A phenylalanine on a strand, with an aspartate and a glycine-flanked stretch of backbone nearby, marks this binding site on a putative ATP-dependent zinc protease domain-containing protein from Cytophagales.

The target sequence: MEIIGRNEFVDLPELGLFGLKAKIDTGAYRSAIHYHDLRIETINNVKTLIITLDLIGDQPVEKKFTDFKITKVKSSFGDKSKRYFIRTKMRIGDIEKMVDLSFSDRSDMRYPLLIGRKVLAKTFLVDVSAKYLHSQNSSD

The starting design, a 68-residue minibinder: QSVKEEIYRVLQEANEIILVIIADGYVVIEFKDGKELKLDANDKEVRRYRRYFIRLARYVQRELEKSQ

A model of the two together, with the target as the first chain:
């Protein structure tokens, strides 16, 4: 089991995102990444999830996914909404694993990535007194 | 093409990158299509993405080693 801090730098290589600031959230089951815009378009007869991300500096980028999942969730007010998930590679330190990642319109711009229990279980132990254990004091 | 536009291309097309070299004050990026970018590592905008470029370079190197 690898030890991580309450915050870490994370890579999502298949999305071309490197050095994302992540908050470890043991109160959440699933991991989530912040988005600015989300839409579905049909491109060449294939439904395509299109997500606008602004996770590094002020350079928003658009990412497209054809292999995504949709779930319906019911709010506490009874309203139904859709949540979109992808399965993608995630790297923390030297650990790489395939994870489910949902998209969330959250306002905490300091930590665009939240890592939940599904990623942590059987892989990571969280030291809540520490931050950035896998990139501190190095050229990172 | 401005430094910001070059960085945007890197962020957008990161999966097309086959080589990243950080040396001698530069970040050199080569894409699958043969195009190359050479960014001044001391440029203010490039420095904002220093962590990104270092981690991208390590990832690309690891992928190269796996293919051997």
């Amino acid at each position: 089991m690898e030890i991580i801090g309450r915050n870490e730098f994370v890579d999502l290589p298949e999305l071309g995102l490197f050095g994302l600031k992540a908050k470890i959230d043991t109160g959440a089951y699933r991991s989530a990444i912040h988005y600015h815009d989300l839409r579905i378009e049909t491109i060449n007869n294939v439904k395509t999830l299109i997500i606008t991300l602004d996770l590094i500096g002020d350079q928003p980028v658009e990412k497209k996914f054809t292999d995504f999942k949709i779930t319906k969730v019911k709010s506490s007010f009874g309203d139904k909404s859709k949540r979109y998930f992808i399965r993608t590679k995630m790297r923390i330190g030297d650990i790489e694993k395939m994870v489910d990642l949902s998209f969330s319109d959250r306002s905490d711009m300091r930590y665009p990535l939240l890592i939940g229990r599904k990623v942590l279980a059987k892989t990571f132990l969280v030291d809540v007194s520490a931050k950035y254990l896998h990139s501190q004091n190095s050229s990172d | 093409q401005s430094v910001k536009e070059e960085i945007y291309r890197v962020l957008q097309e990161a999966n097309e990158i086959i080589l990243v070299i950080i040396a001698d004050g530069y970040v050199v990026i080569e894409f699958k299509d043969g195009k190359e970018l050479k960014l001044d590592a001391n440029d203010k905008e490039v420095r904002r993405y220093r962590r990104y470029f270092i981690r991208l370079a390590r990832y690309v190197q690891r992928e190269l080693e796996k293919s051997q």

All structures here are generated by a model, and all effects on binding are predicted from them, not measured.

The binder meets the target with two helices. The first lies against target E14, G16 and V61 through K63. The second sets Y52, R55, L56 and Y59 around that phenylalanine, target F18. Mutations are always in the binder, and target residues are labelled as such.

The first candidate is R48->Y/R55->Q. Both arginines sit on the second helix, R48 forming a salt bridge with target D58 and R55 with target D11. The pair is predicted to destabilize the complex greatly. No reliable binding arrangement emerges, plausibly because neutral side chains cannot replace those charge pairs.

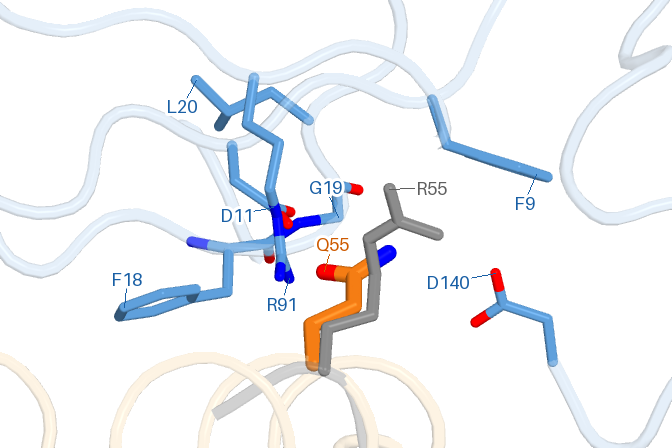
R55->Q overlaid on the earlier pose near target D11 and F18, with the old side chain gray, the new one orange and target residues blue. These views use one predicted model apiece and draw its polar contacts as dashes; the text follows the consensus of the predictions, so the two can differ.

Y8->F/R48->M changes a first-helix tyrosine resting on target V61, along with the partner of target D58. The modelled interface deteriorates sharply. F8 lies against target Q59, M48 only grazes target G57, and Q12 and R51 lose hydrogen bonds to the target backbone. The missing salt bridge is a likely cause, though the lost hydroxyl may contribute.

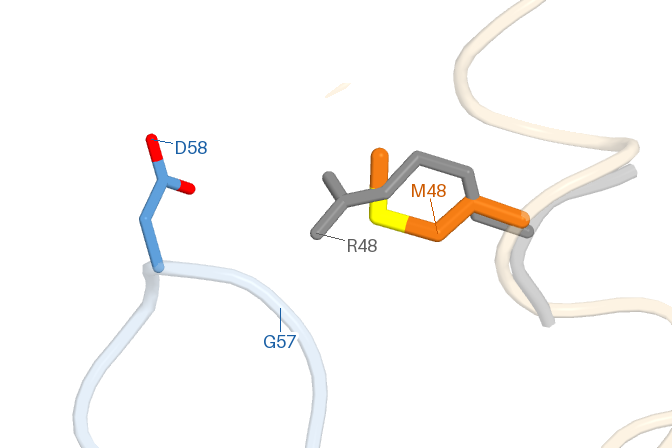
R48->M beside target G57 and D58.

R48->N/R55->D again replaces the arginines paired with target D58 and D11. This candidate is predicted to bind far more weakly, and its placement is uncertain. Besides removing the salt bridges, it would bring a carboxylate up to target D11, where repulsion is likely.

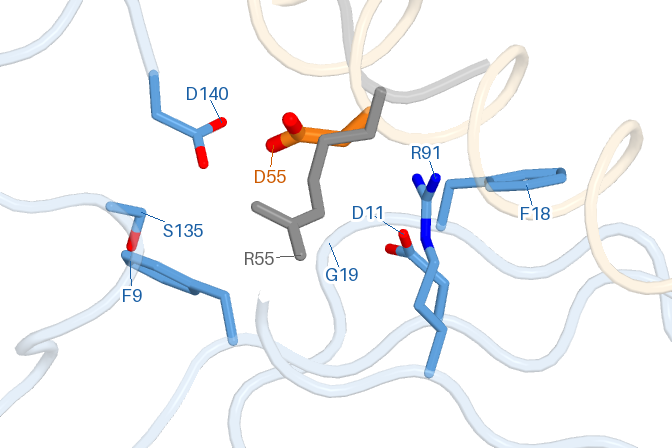
R55->D overlaid on the earlier pose, near target D11 and F18.

In R55->M/K66->Y, the outgoing arginine touches target D11 and F18, and the lysine sits near the like charge of target K89. The modelled interface deteriorates greatly. M55 packs against target D11, F18 and G19, while Y66 finds no lasting partner. Methionine may cover the aspartate without satisfying it, although its effect cannot be separated from that of Y66.

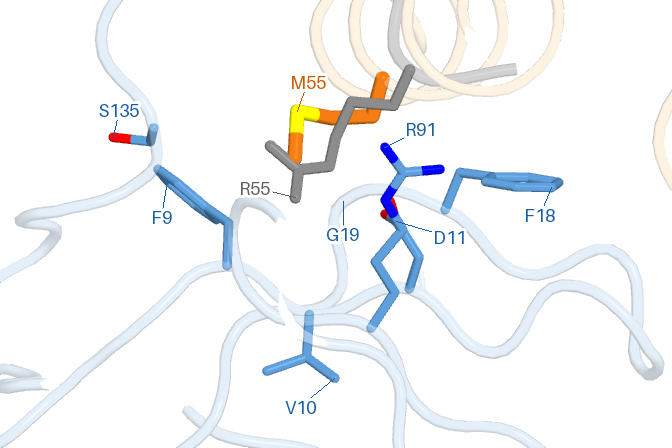
R55->M among target D11, F18 and G19.

Next is L56->M/Y59->W, where both original residues touch target F18 and the tyrosine also meets target P13. Predicted binding is essentially unchanged, so the starting design stays. The replacements keep the same partners, suggesting that this patch accepts other large nonpolar side chains.

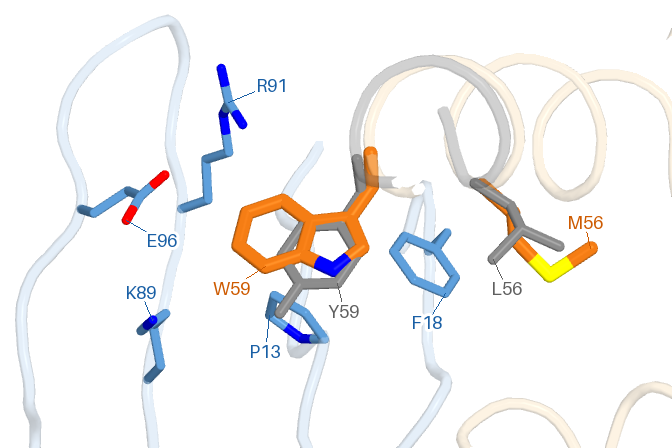
Y59->W and L56->M near target P13 and F18.

R55->H/L56->M changes neighbours that both lie on target F18, including the arginine paired with target D11. The modelled interface improves, making this the best design so far. H55 hydrogen-bonds to target D11 and packs against target F18 and G19. Elsewhere, Y59 reaches target R91 and R62 pairs with target D94, but both contacts also appear with R55->M/K66->Y, so they hardly explain the gain alone. Histidine may suit this spot by combining a flat ring with a polar group, though M56 could share the credit.

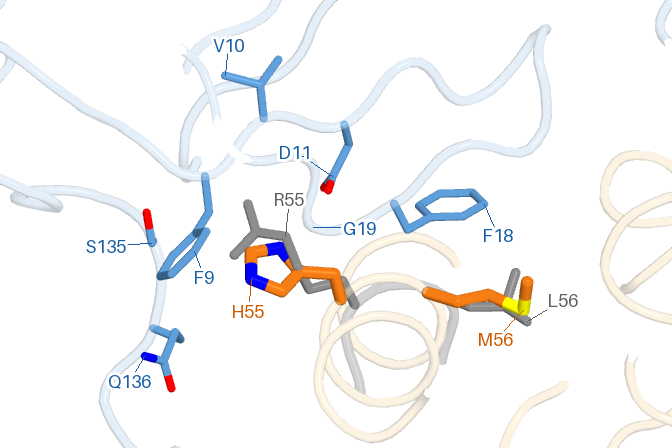
R55->H and L56->M beside target D11, F18 and G19.

On that background, N15->L/A23->K alters a first-helix asparagine hydrogen-bonded to the backbone of target E14, and a strand alanine with no regular target contact. The candidate is predicted to bind more tightly and becomes the best design so far. L15 now packs against target E14, perhaps covering the nonpolar part of its side chain. K23 stays clear of the target, but an indirect contribution remains possible.

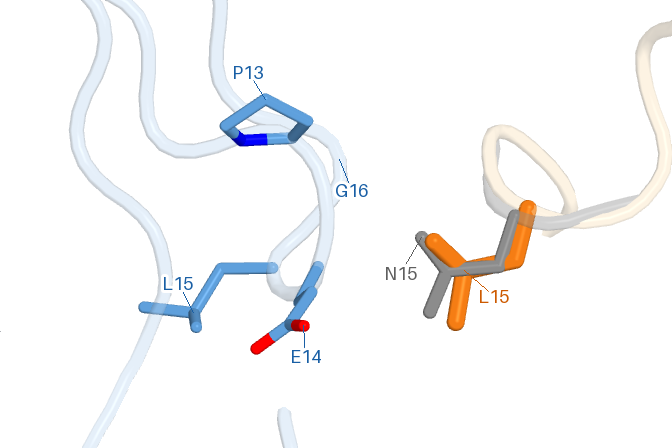
N15->L near target P13, E14 and G16.

With those four mutations carried forward, I29->V/R50->E changes a strand residue and a second-helix residue, neither in steady contact with the target. The modelled interface deteriorates severely, leaving no dependable pose. Direct contacts do not explain this.

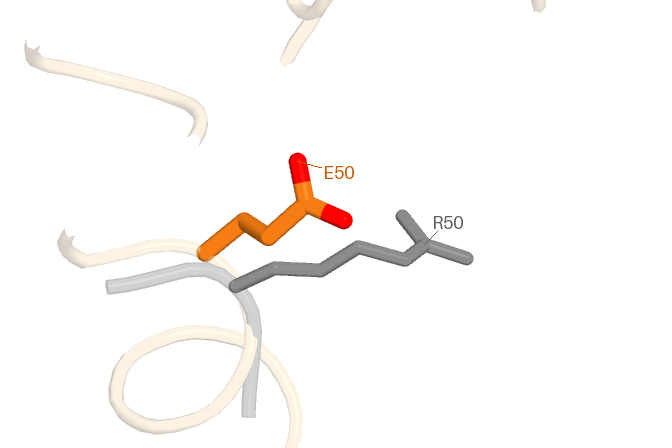
R50->E overlaid on the earlier pose, with no target residue close enough to draw.

E16->Q/R50->E combines the same charge reversal with a mutation at a first-helix glutamate that also lacks a target partner. It is predicted to destabilize the complex strongly, again with no trustworthy placement. Suspicion falls on the shared E50, which might disturb the binder's own helix or its attraction to the site's acidic residues.

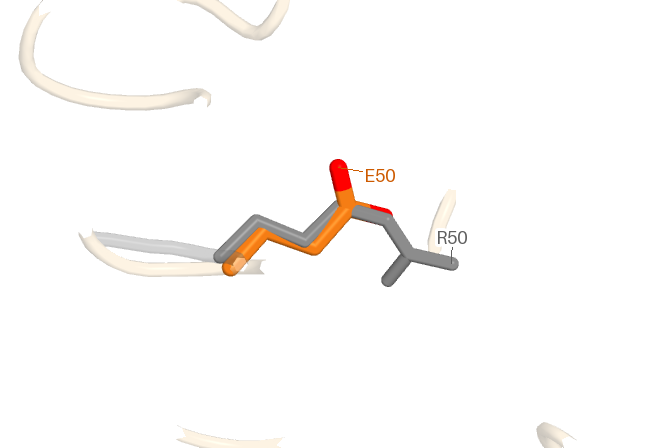
R50->E, with no target residue within drawing range.

L11->V/L19->Y involves a first-helix leucine that touches target V61 and bonds through its backbone to target K63, plus a strand leucine outside the interface. Binding is predicted to be weaker. V11 keeps those contacts and adds target L55, while Y19 gains none. The cost may lie elsewhere, as R48 loses its salt bridge and Y52 leaves target I56.

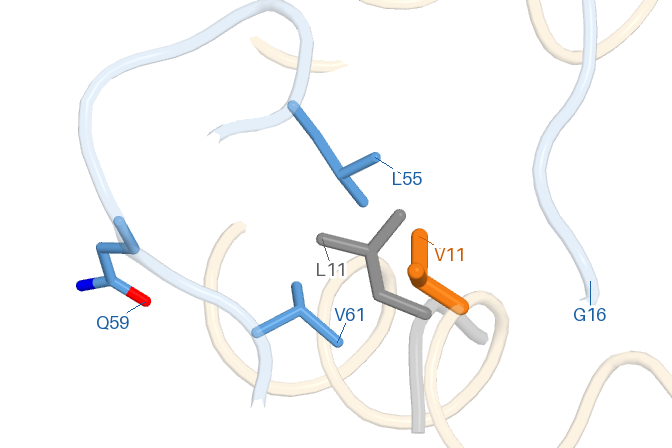
L11->V near target L55 and V61.

A14->Y/Y59->D replaces an alanine lying against target G16 and the tyrosine spanning target P13, F18 and R91. The modelled interface deteriorates markedly. D59 forms a salt bridge with target R91 but gives up target P13. Y14 gains contacts around target E14, which binder L15 no longer touches. The new polar bonds apparently cannot repay the disrupted packing.

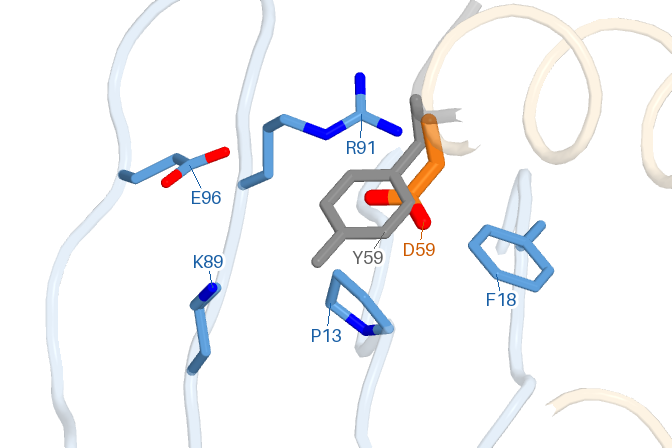
Y59->D among target P13, F18 and R91.

L11->V/E30->T revisits the leucine on target V61, now alongside a strand glutamate with no target partner. The modelled interface holds about level, and neither mutation is kept. V11 touches target L55 and V61, without the bond to target K63. Valine therefore seems tolerable, and the loss with L11->V/L19->Y may owe more to Y19.

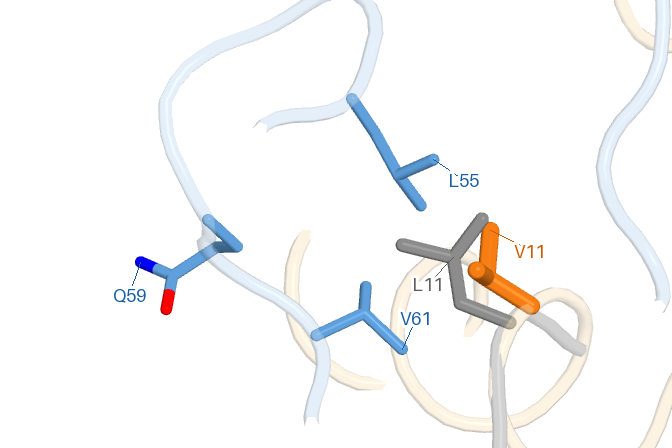
L11->V beside target L55, Q59 and V61.

Y8->R/H55->R swaps the tyrosine, by now resting on target Q59, and the histidine bonded to target D11. Predicted binding barely differs, and the best design so far stands. R8 hydrogen-bonds to target Q59 and R55 regains its salt bridge, while Y59 loses target R91 and R62 loses target D94. Gains and losses may cancel, with either histidine or arginine able to satisfy target D11.

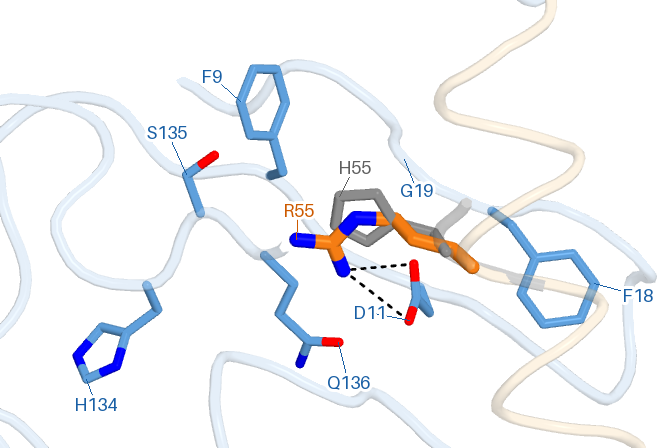
H55->R near target F9, D11 and F18.

Y49->T/R62->Y acts at widely spaced points on the second helix: Y49 lies on target I56, and R62 pairs with target D94 close to target R91. The candidate is predicted to bind much more weakly and cannot be placed reliably. Threonine may be too short to cover the isoleucine, and tyrosine lacks the charge for a salt bridge. Either could be responsible.

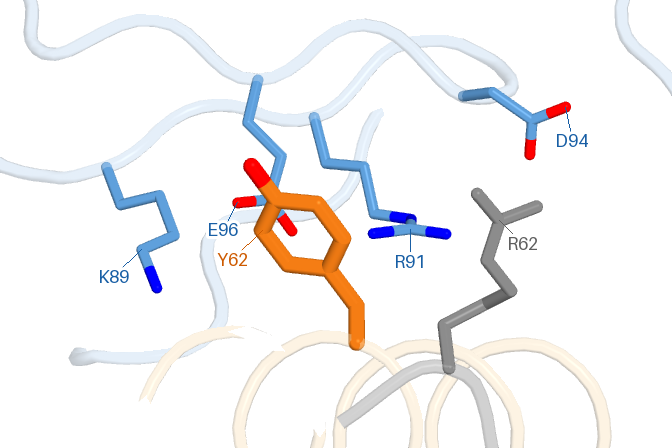
R62->Y overlaid on the earlier pose, near target R91 and D94.

Y8->S/Y59->L exchanges two tyrosines, one on target Q59 and the other across target P13, F18 and R91. The mutations are predicted to destabilize the complex substantially. S8 only brushes its partner, whereas L59 retains the tyrosine's neighbours. Smaller side chains probably bury less surface, even where they touch the same residues.

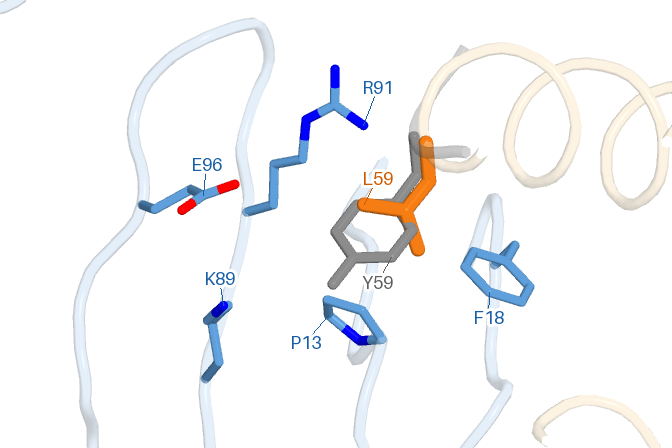
Y59->L with target P13, F18 and R91.

In Y52->V/E63->I, the original tyrosine touches target L17, F18 and I56 and hydrogen-bonds to the backbone of target G16, while the glutamate sits near target E96. The modelled interface deteriorates drastically, with no convincing pose. Removing a like-charge pairing ought to help, so the likelier cause is valine's inability to fill the tyrosine's space.

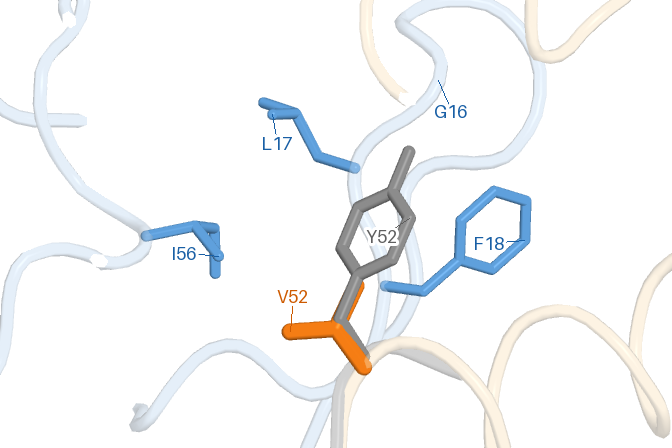
Y52->V overlaid on the earlier pose, among target G16, L17, F18 and I56.

Y59->Q/K66->R changes the ring covering target P13 and F18, and a lysine now paired with target E96. Far weaker binding is predicted, and the binder's position is unresolved. Because arginine preserves the charge, the loss of aromatic packing at position 59 is the more plausible explanation.

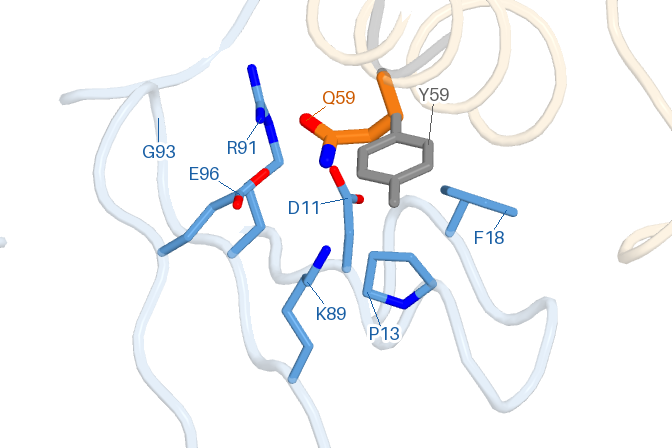
Y59->Q overlaid on the earlier pose, near target P13, F18 and R91.

L11->Y/R51->Y replaces the leucine on target V61 and an arginine that touches target F9 and G19 near the like charge of target K21. Predicted stability stays about the same, and the pair is not carried forward. Y11 packs against target I56 and V61, and Y51 against target F9, K21 and S138. The added packing may be offset by R48 and H55 losing their polar bonds to target D58 and D11.

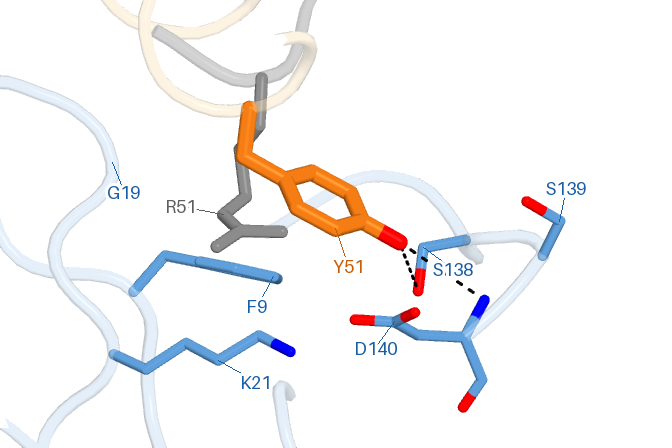
R51->Y near target F9, K21, S138 and D140.

Y52->F/R58->S takes the hydroxyl from the tyrosine bonded to target G16 and shortens an arginine that just reaches target H134. The modelled interface deteriorates. F52 still touches target F18 and I56 but loses target L17 and the backbone bond, while S58 gains hydrogen bonds to target R91 and Q136. This suggests that the hydroxyl helps seat the ring, although it is not tested alone.

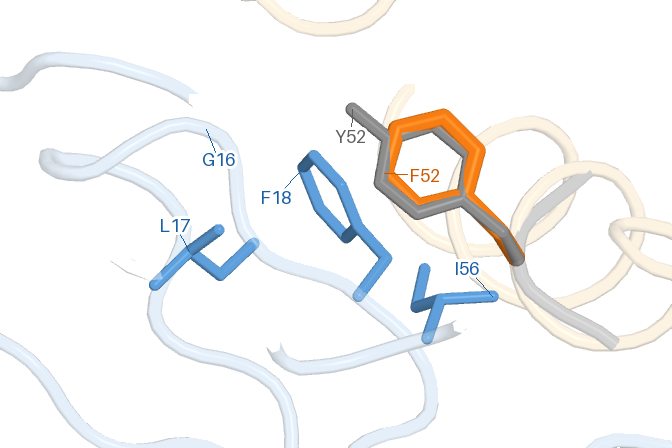
Y52->F among target G16, L17, F18 and I56.

The best design overall carries N15->L/A23->K/R55->H/L56->M. Its interface is modelled with confidence, and it is predicted to bind much more tightly than the starting design.

Its sequence: QSVKEEIYRVLQEALEIILVIIKDGYVVIEFKDGKELKLDANDKEVRRYRRYFIHMARYVQRELEKSQ

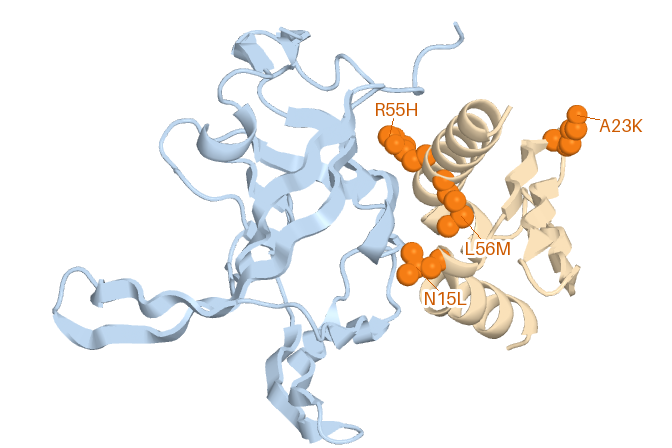
The final complex, with the target pale blue, the binder pale orange and side chains that differ from the start as orange spheres.

The predictions favor a binder whose second helix surrounds target F18 with large side chains: tyrosine at 52, with its hydrogen bond to the target backbone; methionine or leucine at 56; and tyrosine or tryptophan at 59. Position 55 suits histidine or arginine, which can pack there while bonding to target D11. Around this centre, the favored design keeps R48 and R62 opposite target D58 and D94, and Y49 on target I56. The first helix appears more adaptable, with leucine at 15 and room for different hydrophobic side chains at 11.

Since the mutations come in pairs, these individual preferences remain inferences. The predictions argue against shrinking the aromatics at 52 and 59, removing the partners of the target's aspartates, and placing an acid at 55, at 59 or even at 50, which has no steady target contact. Extra contacts at the edge are not expected to help when they come at the expense of the packing and hydrogen bonds around target F18.